Researcher: The target is an archaeal aspartyl protease: MSRGIKLMGLTYVKIVVENPIKLLKEEVELLVDTGATLPWIPKKILEKIDLEPIGRKKFKTISGESIERDISFARVRYREAEAIVEVVMGEEGDSAVLGIVALESMGYRVNPVTGELEYIGLLAL

The starting binder is a nanobody: QVQLVESGGALVQPGGSLRLSCAASGFSISTGILRWYRQAPGKEREWVAGMLAIGDMTSYEDSVKGRFTISRDDARNTVYLQMNSLKPEDTAVYYCNVYSDEDYWGQGTQVTVSS

Here is the predicted structure of the unmutated complex.
Amino acid sequence: MSRGIKLMGLTYVKIVVENPIKLLKEEVELLVDTGATLPWIPKKILEKIDLEPIGRKKFKTISGESIERDISFARVRYREAEAIVEVVMGEEGDSAVLGIVALESMGYRVNPVTGELEYIGLLAL
Amino acid sequence: QVQLVESGGALVQPGGSLRLSCAASGFSISTGILRWYRQAPGKEREWVAGMLAIGDMTSYEDSVKGRFTISRDDARNTVYLQMNSLKPEDTAVYYCNVYSDEDYWGQGTQVTVSS
């Protein structure tokens, strides 16, 4: 049994996730994690907005284990920004995270000093 | 000018079929959210079918599943609704909607299913 686990300075944000077709929406709290490519949103939340899977993807865990998860597309909203992004339909035990693709698609970065989201706009590359 | 124009509404017998078209001009449907709504006399406008153009994700209202099919033709910038096994309760004005940065709506086309 682990004792004395210190909580790191973690950044959580409330995101509105929306079924882009049916316009059903829910608020979800996600950990900001730029080490994740895609957002991982609890399947139970996505089921409340009637979001159907459109495929499956394989992911490797830190331990090297391969897992599969359903994926779909959702609209995500934070403050005045929004984007339609691929989402992982997270199962129980998965972290609920806002990944780099959703962050950048909404025009945000993580401030390296504060860990908070900063709006920087969409970059033309 | 941005415009959506529906066509193909008609009077049909129960069990019949129709294909509705929605031609877009002034913007591309290729990255939008494509929807069909309908409004029966004395009722609220209700969502019928939709398609996320990216990924071709589709969804349907329960009463039309298996009977209606939403599709698109990017070359013609047109959204379609194929309606099969039509029932009297499908009688309504059908509206095309395309959402991207803004909502765009058509004027509607009348579908009447009468025995």

Where do they meet?

Modeller: Around a target loop carrying P20, I21 and K22, and on nearby strands carrying L23, I54, F73, R75 and I84. The binder covers this largely hydrophobic patch with residues from CDR1, CDR2 and CDR3, plus framework W47. Numbering runs sequentially along each chain, without an antibody scheme. All structures and outcomes here are computed predictions, untested by experiment.

Researcher: What does G50->Q/S59->R do in the binder's CDR2?

Modeller: G50 only grazes target I21, and S59 rests against it. The variant ranks lower than the starting design and has no reliable binding pose. Two long polar side chains may crowd I21, though their effects can't be separated.

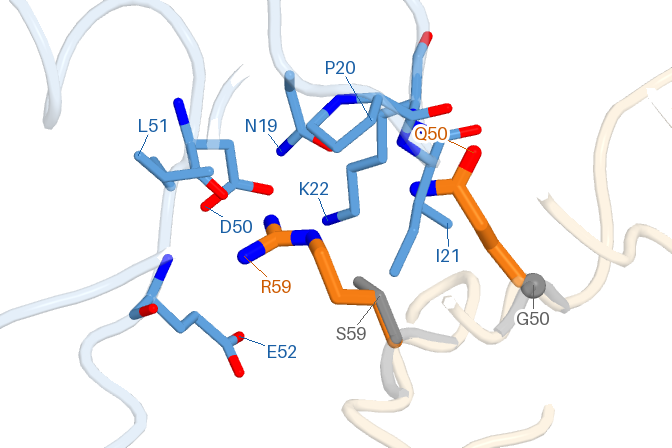
G50->Q/S59->R overlaid on the earlier pose near target I21 and K22, with old side chains gray, new ones orange and target residues blue. Here and below, any dashes link polar atoms that lie close in one sampled model; some don't hold up in repeat predictions, and the text doesn't count them.

Researcher: And S59->E/S100->R?

Modeller: S59 touches target I21, while S100 in CDR3 has no regular partner. The predicted effect is negative, and the binder's placement becomes uncertain. A charge beside hydrophobic I21 could be costly, but either change may be responsible.

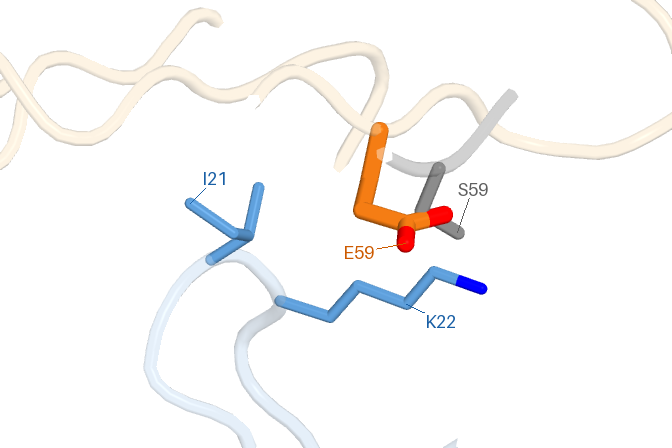
S59->E beside target I21 and K22.

Researcher: What about two aromatics, T58->F/S59->F?

Modeller: T58 in CDR2 brushes target I21 and E52, next to S59's contact with I21. The pair is predicted to be deleterious. No dependable pose emerges, perhaps because the rings need more room than this edge offers.

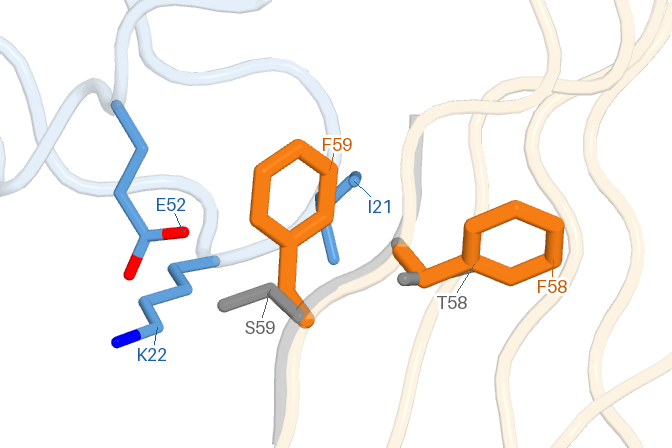
T58->F/S59->F overlaid on the earlier pose, with target I21, K22 and E52.

Researcher: How does S100->D fare?

Modeller: S100 makes no lasting contact with the target, and the change is predicted to be neutral. The aspartate finds no partner either, which probably explains the tolerance. Binder R35 loses its hydrogen bond to the backbone of target I21, without evident cost. The starting design stays.

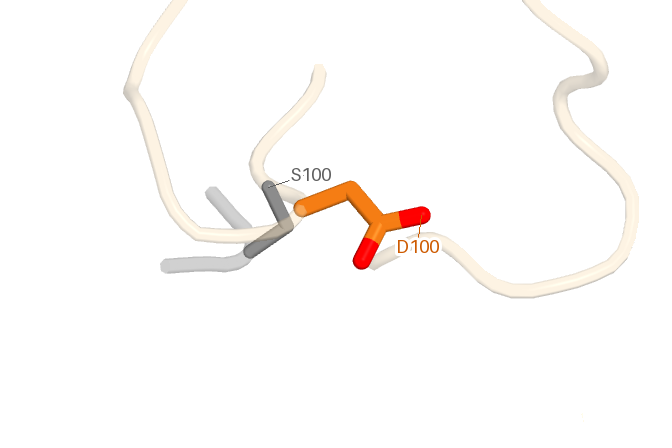
S100->D, with no target residue near enough to draw.

Researcher: What happens with Y99->F?

Modeller: Y99 in CDR3 lies against target R75. Predicted affinity is lower, and the pose is no longer well defined. Only the hydroxyl is removed, which suggests that a polar group is useful near that arginine.

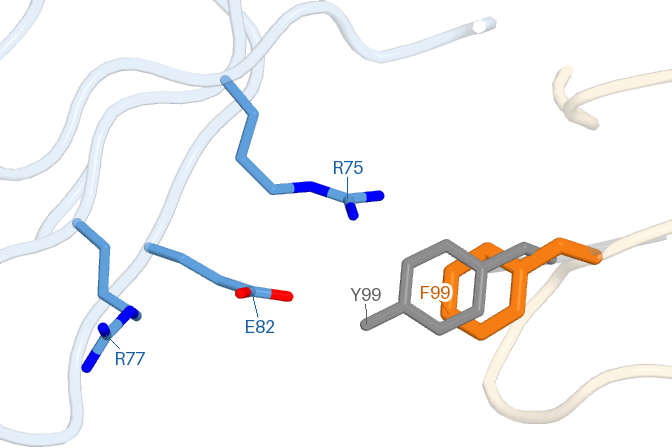
Y99->F near target R75, R77 and E82.

Researcher: And G50->Y/Y99->D?

Modeller: G50 sits at the fringe of target I21, and Y99 meets target R75. This variant ranks lower, with no trustworthy pose. Aspartate could in principle pair with arginine, but any such benefit might be masked by a large ring replacing glycine.

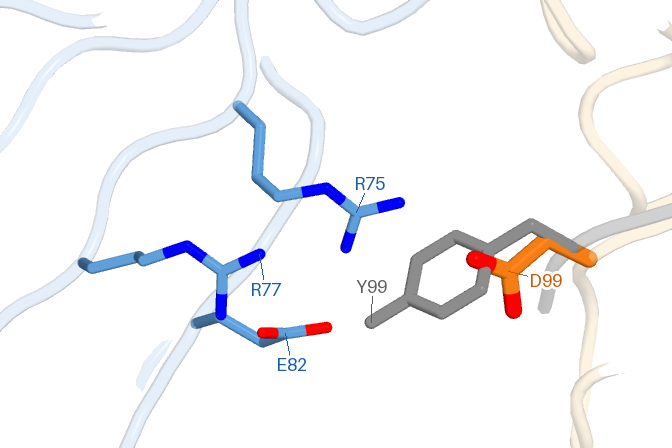
Y99->D overlaid on the earlier pose, near target R75, R77 and E82.

Researcher: What does S59->G do?

Modeller: It removes the side chain touching target I21, and is predicted to destabilize the complex. The model cannot place the binder with confidence. Losing that small contact, or loosening the backbone, could be the cause.

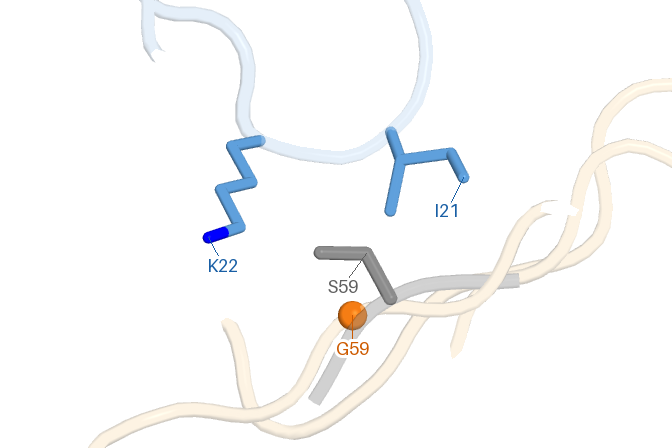
S59->G beside target I21 and K22.

Researcher: How about G50->I?

Modeller: The glycine makes only glancing contact with target I21. The predicted effect is negative, leaving the pose unresolved. Even a hydrophobic side chain seems unwelcome, so the likely problem at 50 is space.

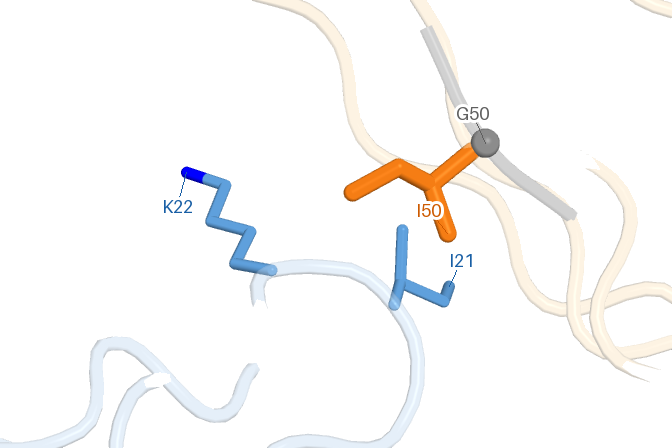
G50->I overlaid on the earlier pose, with target I21 and K22.

Researcher: And S59->F by itself?

Modeller: Again the serine against target I21 is replaced. The variant ranks lower and lacks a convincing pose, so the ring hurts even without T58->F. Since glycine also fares poorly, this spot appears to suit something small, but more than a bare backbone.

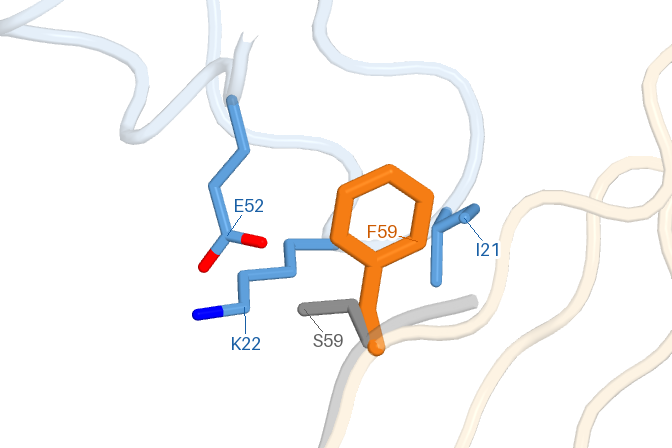
S59->F overlaid on the earlier pose, with target I21, K22 and E52.

Researcher: What comes of S59->E/Y99->L?

Modeller: These residues touch target I21 and R75 respectively. Predicted affinity is lower, and the binding mode is uncertain. Both changes resemble earlier unfavorable ones, a larger residue at 59 and a nonpolar one at 99, so neither can be singled out.

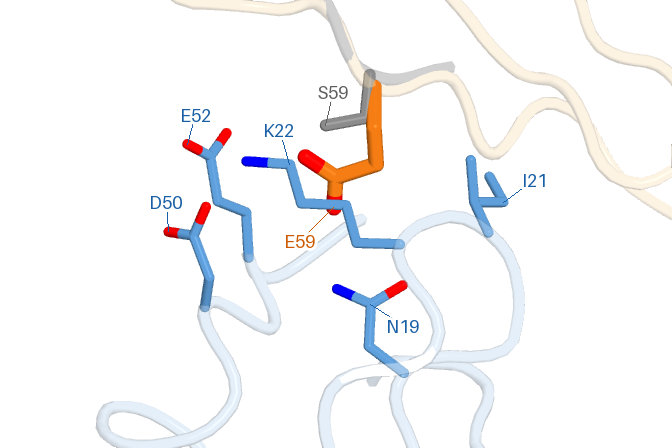
S59->E near target I21, K22, D50 and E52.

Researcher: What about R35->Y/I54->Y?

Modeller: R35 in CDR1 hydrogen-bonds to the backbone of target P20 and I21 and leans on L23. The binder's I54, in CDR2, touches target F73. The combination is predicted to be deleterious, with no settled pose. Tyrosine probably cannot reproduce arginine's hydrogen bonds, though the ring at 54 may contribute too.

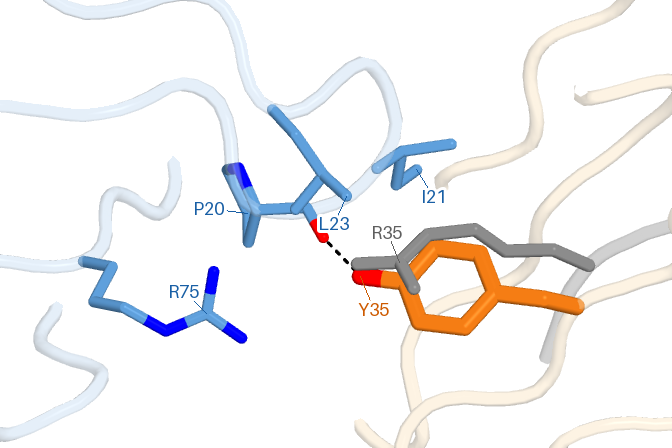
R35->Y near target P20, I21, L23 and R75.

Researcher: And G55->A?

Modeller: G55 in CDR2 has no consistent contact with the target. The variant ranks far higher and becomes the best design so far. The new methyl group sits against target F73, joining binder L52, I54 and M57 around that ring. It likely fills a small hydrophobic gap, and alanine may also stiffen the loop.

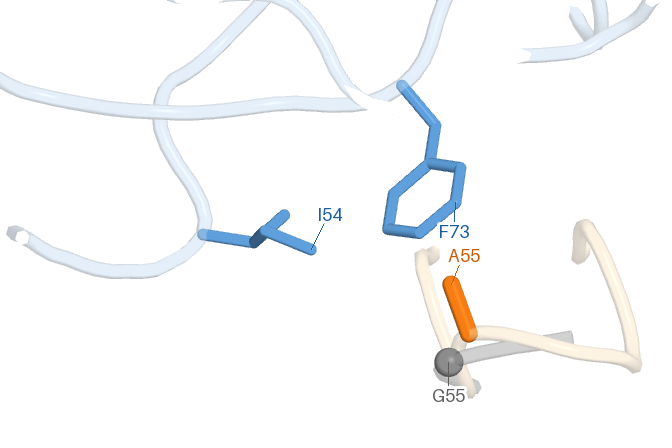
G55->A with target I54 and F73.

Researcher: With A55 in place, what does R35->L/S59->T do?

Modeller: R35 holds the backbone of target P20 and I21 and touches L23, while S59 now contacts both I21 and K22. The predicted effect is strongly negative against the best design so far, and the pose becomes unreliable. Leucine has no side-chain hydrogen-bond donors, a plausible cause, but threonine's extra methyl may also matter.

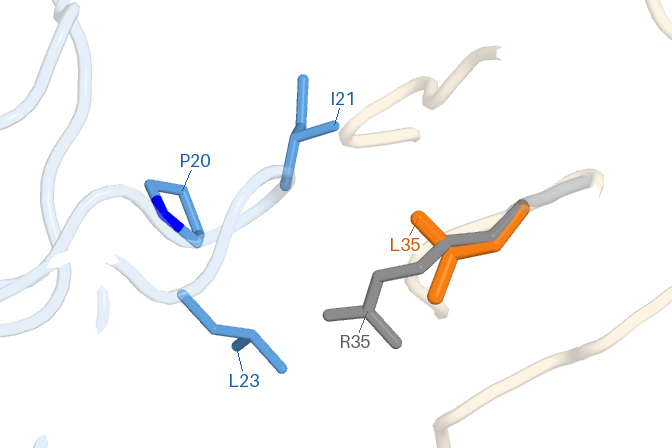
R35->L overlaid on the earlier pose, with target P20, I21 and L23.

Researcher: How does G50->L/M57->I fare?

Modeller: G50 skims target I21, and M57 in CDR2 reaches across the target's P20, I21, I54 and F73. Predicted affinity is much lower, with no clear placement of the binder. The pair may both crowd position 50 and spoil the fit at 57.

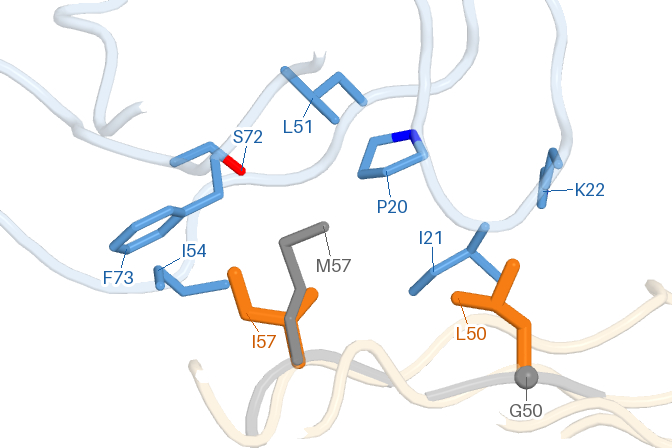
G50->L/M57->I overlaid on the earlier pose, with target P20, I21, I54 and F73.

Researcher: What about I33->A?

Modeller: I33 in CDR1 rests on target P20. The change is predicted to destabilize the complex greatly, and no firm pose remains. Alanine presumably leaves a cavity where isoleucine covers the proline ring.

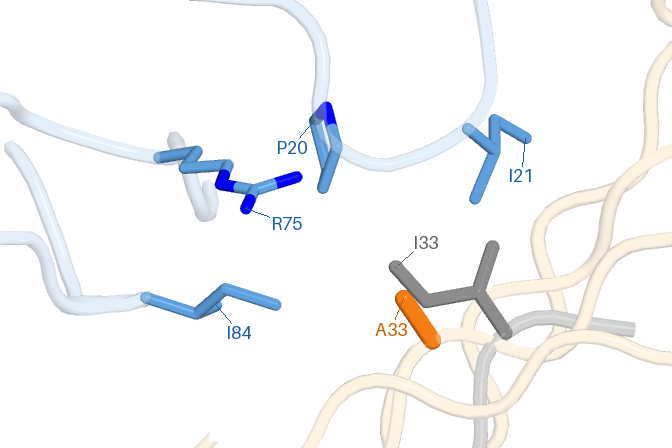
I33->A near target P20, I21, R75 and I84.

Researcher: And A55->I/M57->L?

Modeller: A55 touches target F73, as does M57, which also meets the target's P20, I21 and I54. This variant ranks far lower, and its pose is in doubt. Both replacements are hydrophobic, so shape is the likelier issue: isoleucine may overfill the gap, or leucine may lack methionine's reach.

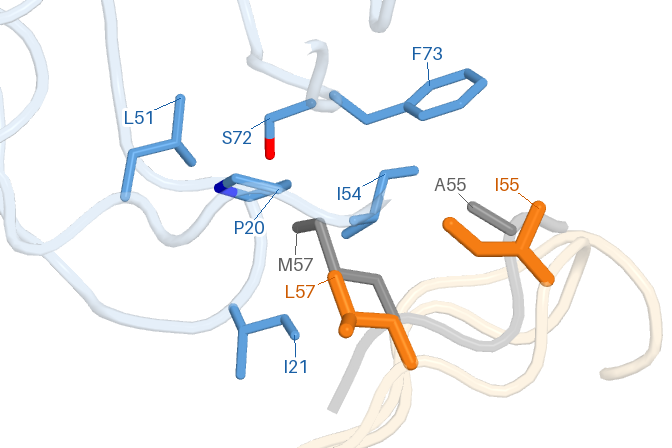
A55->I/M57->L with target P20, I21, I54 and F73.

Researcher: What does M57->I do alone?

Modeller: M57 links the target's loop, at P20 and I21, to its strands, at I54 and F73. The change is predicted to be highly deleterious, without a credible pose, so it needs no help from G50->L. A shorter, branched side chain probably cannot follow the path of flexible methionine.

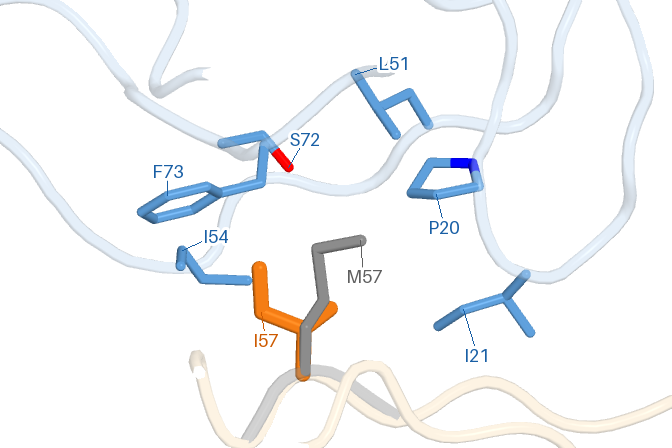
M57->I overlaid on the earlier pose, with target P20, I21, I54 and F73.

Researcher: How about S30->D/I33->L in CDR1?

Modeller: S30 has no stable target contact, and I33 lies on target P20. Predicted affinity is much lower. D30 still has no partner, L33 touches target P20 and I21, and binder L52 gains contact with P20. However, R35 loses its hydrogen bonds to the backbone of both P20 and I21. Leucine may shift the packing enough to break them, though D30 cannot be ruled out.

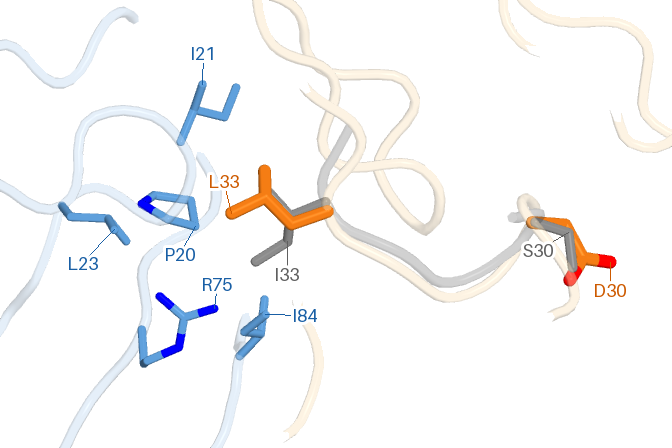
S30->D/I33->L with target P20, I21, L23 and I84.

Researcher: And Y99->E/E102->R in CDR3?

Modeller: In the best design so far, Y99 only brushes target R75 and E82, and E102 has no steady partner. The pair is predicted to be beneficial and is kept. E99 forms a salt bridge with target R75, R102 stays out of regular contact, and binder I33 gains contact with target I21. The salt bridge plausibly outweighs two like-charge approaches, E99 to target E82 and binder R35 to target R75. Still, no variant separates the two changes.

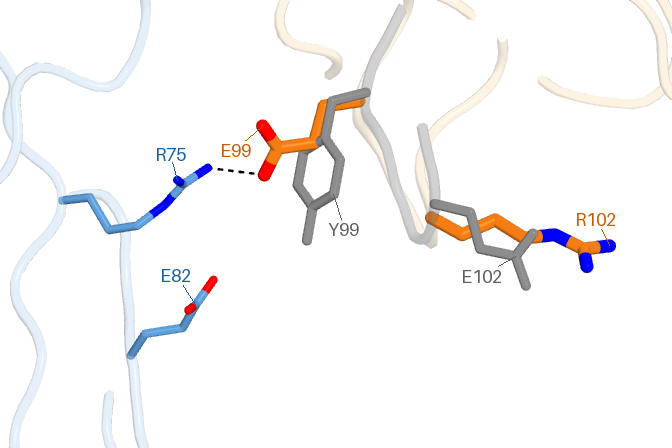
Y99->E/E102->R with target R75 and E82.

Researcher: Which design is best overall?

Modeller: The one carrying G55->A/Y99->E/E102->R, which ranks far higher than the start and has a confidently predicted interface: QVQLVESGGALVQPGGSLRLSCAASGFSISTGILRWYRQAPGKEREWVAGMLAIADMTSYEDSVKGRFTISRDDARNTVYLQMNSLKPEDTAVYYCNVESDRDYWGQGTQVTVSS

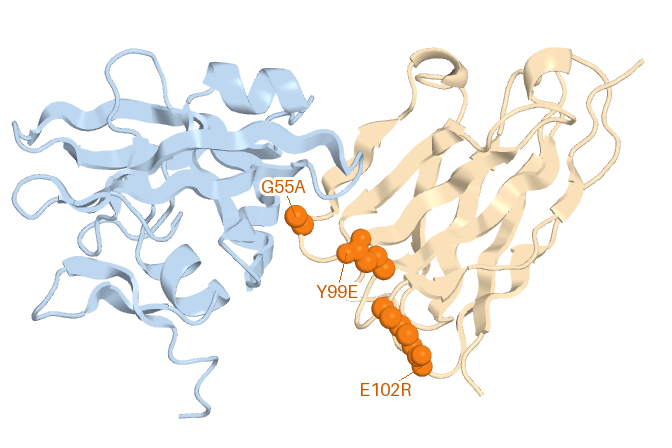
The final complex, with the target pale blue, the binder pale orange and side chains that differ from the start as orange spheres.

Researcher: What does this target want from a binder?

Modeller: The predictions favor closely fitted hydrophobic side chains over target P20, I21, F73 and I84. On the binder, that means isoleucine at 33, flexible methionine at 57 and a small alanine at 55, alongside L52, I54 and W47. They also favor arginine at 35, hydrogen-bonding to the target loop's backbone, and a polar residue at 99 facing target R75, with glutamate in the best design.

They disfavor adding bulk at 50, replacing the small serine at 59, shrinking 33 or branching 57. Around target I21, even a swap between similar hydrophobic residues can carry a large predicted cost.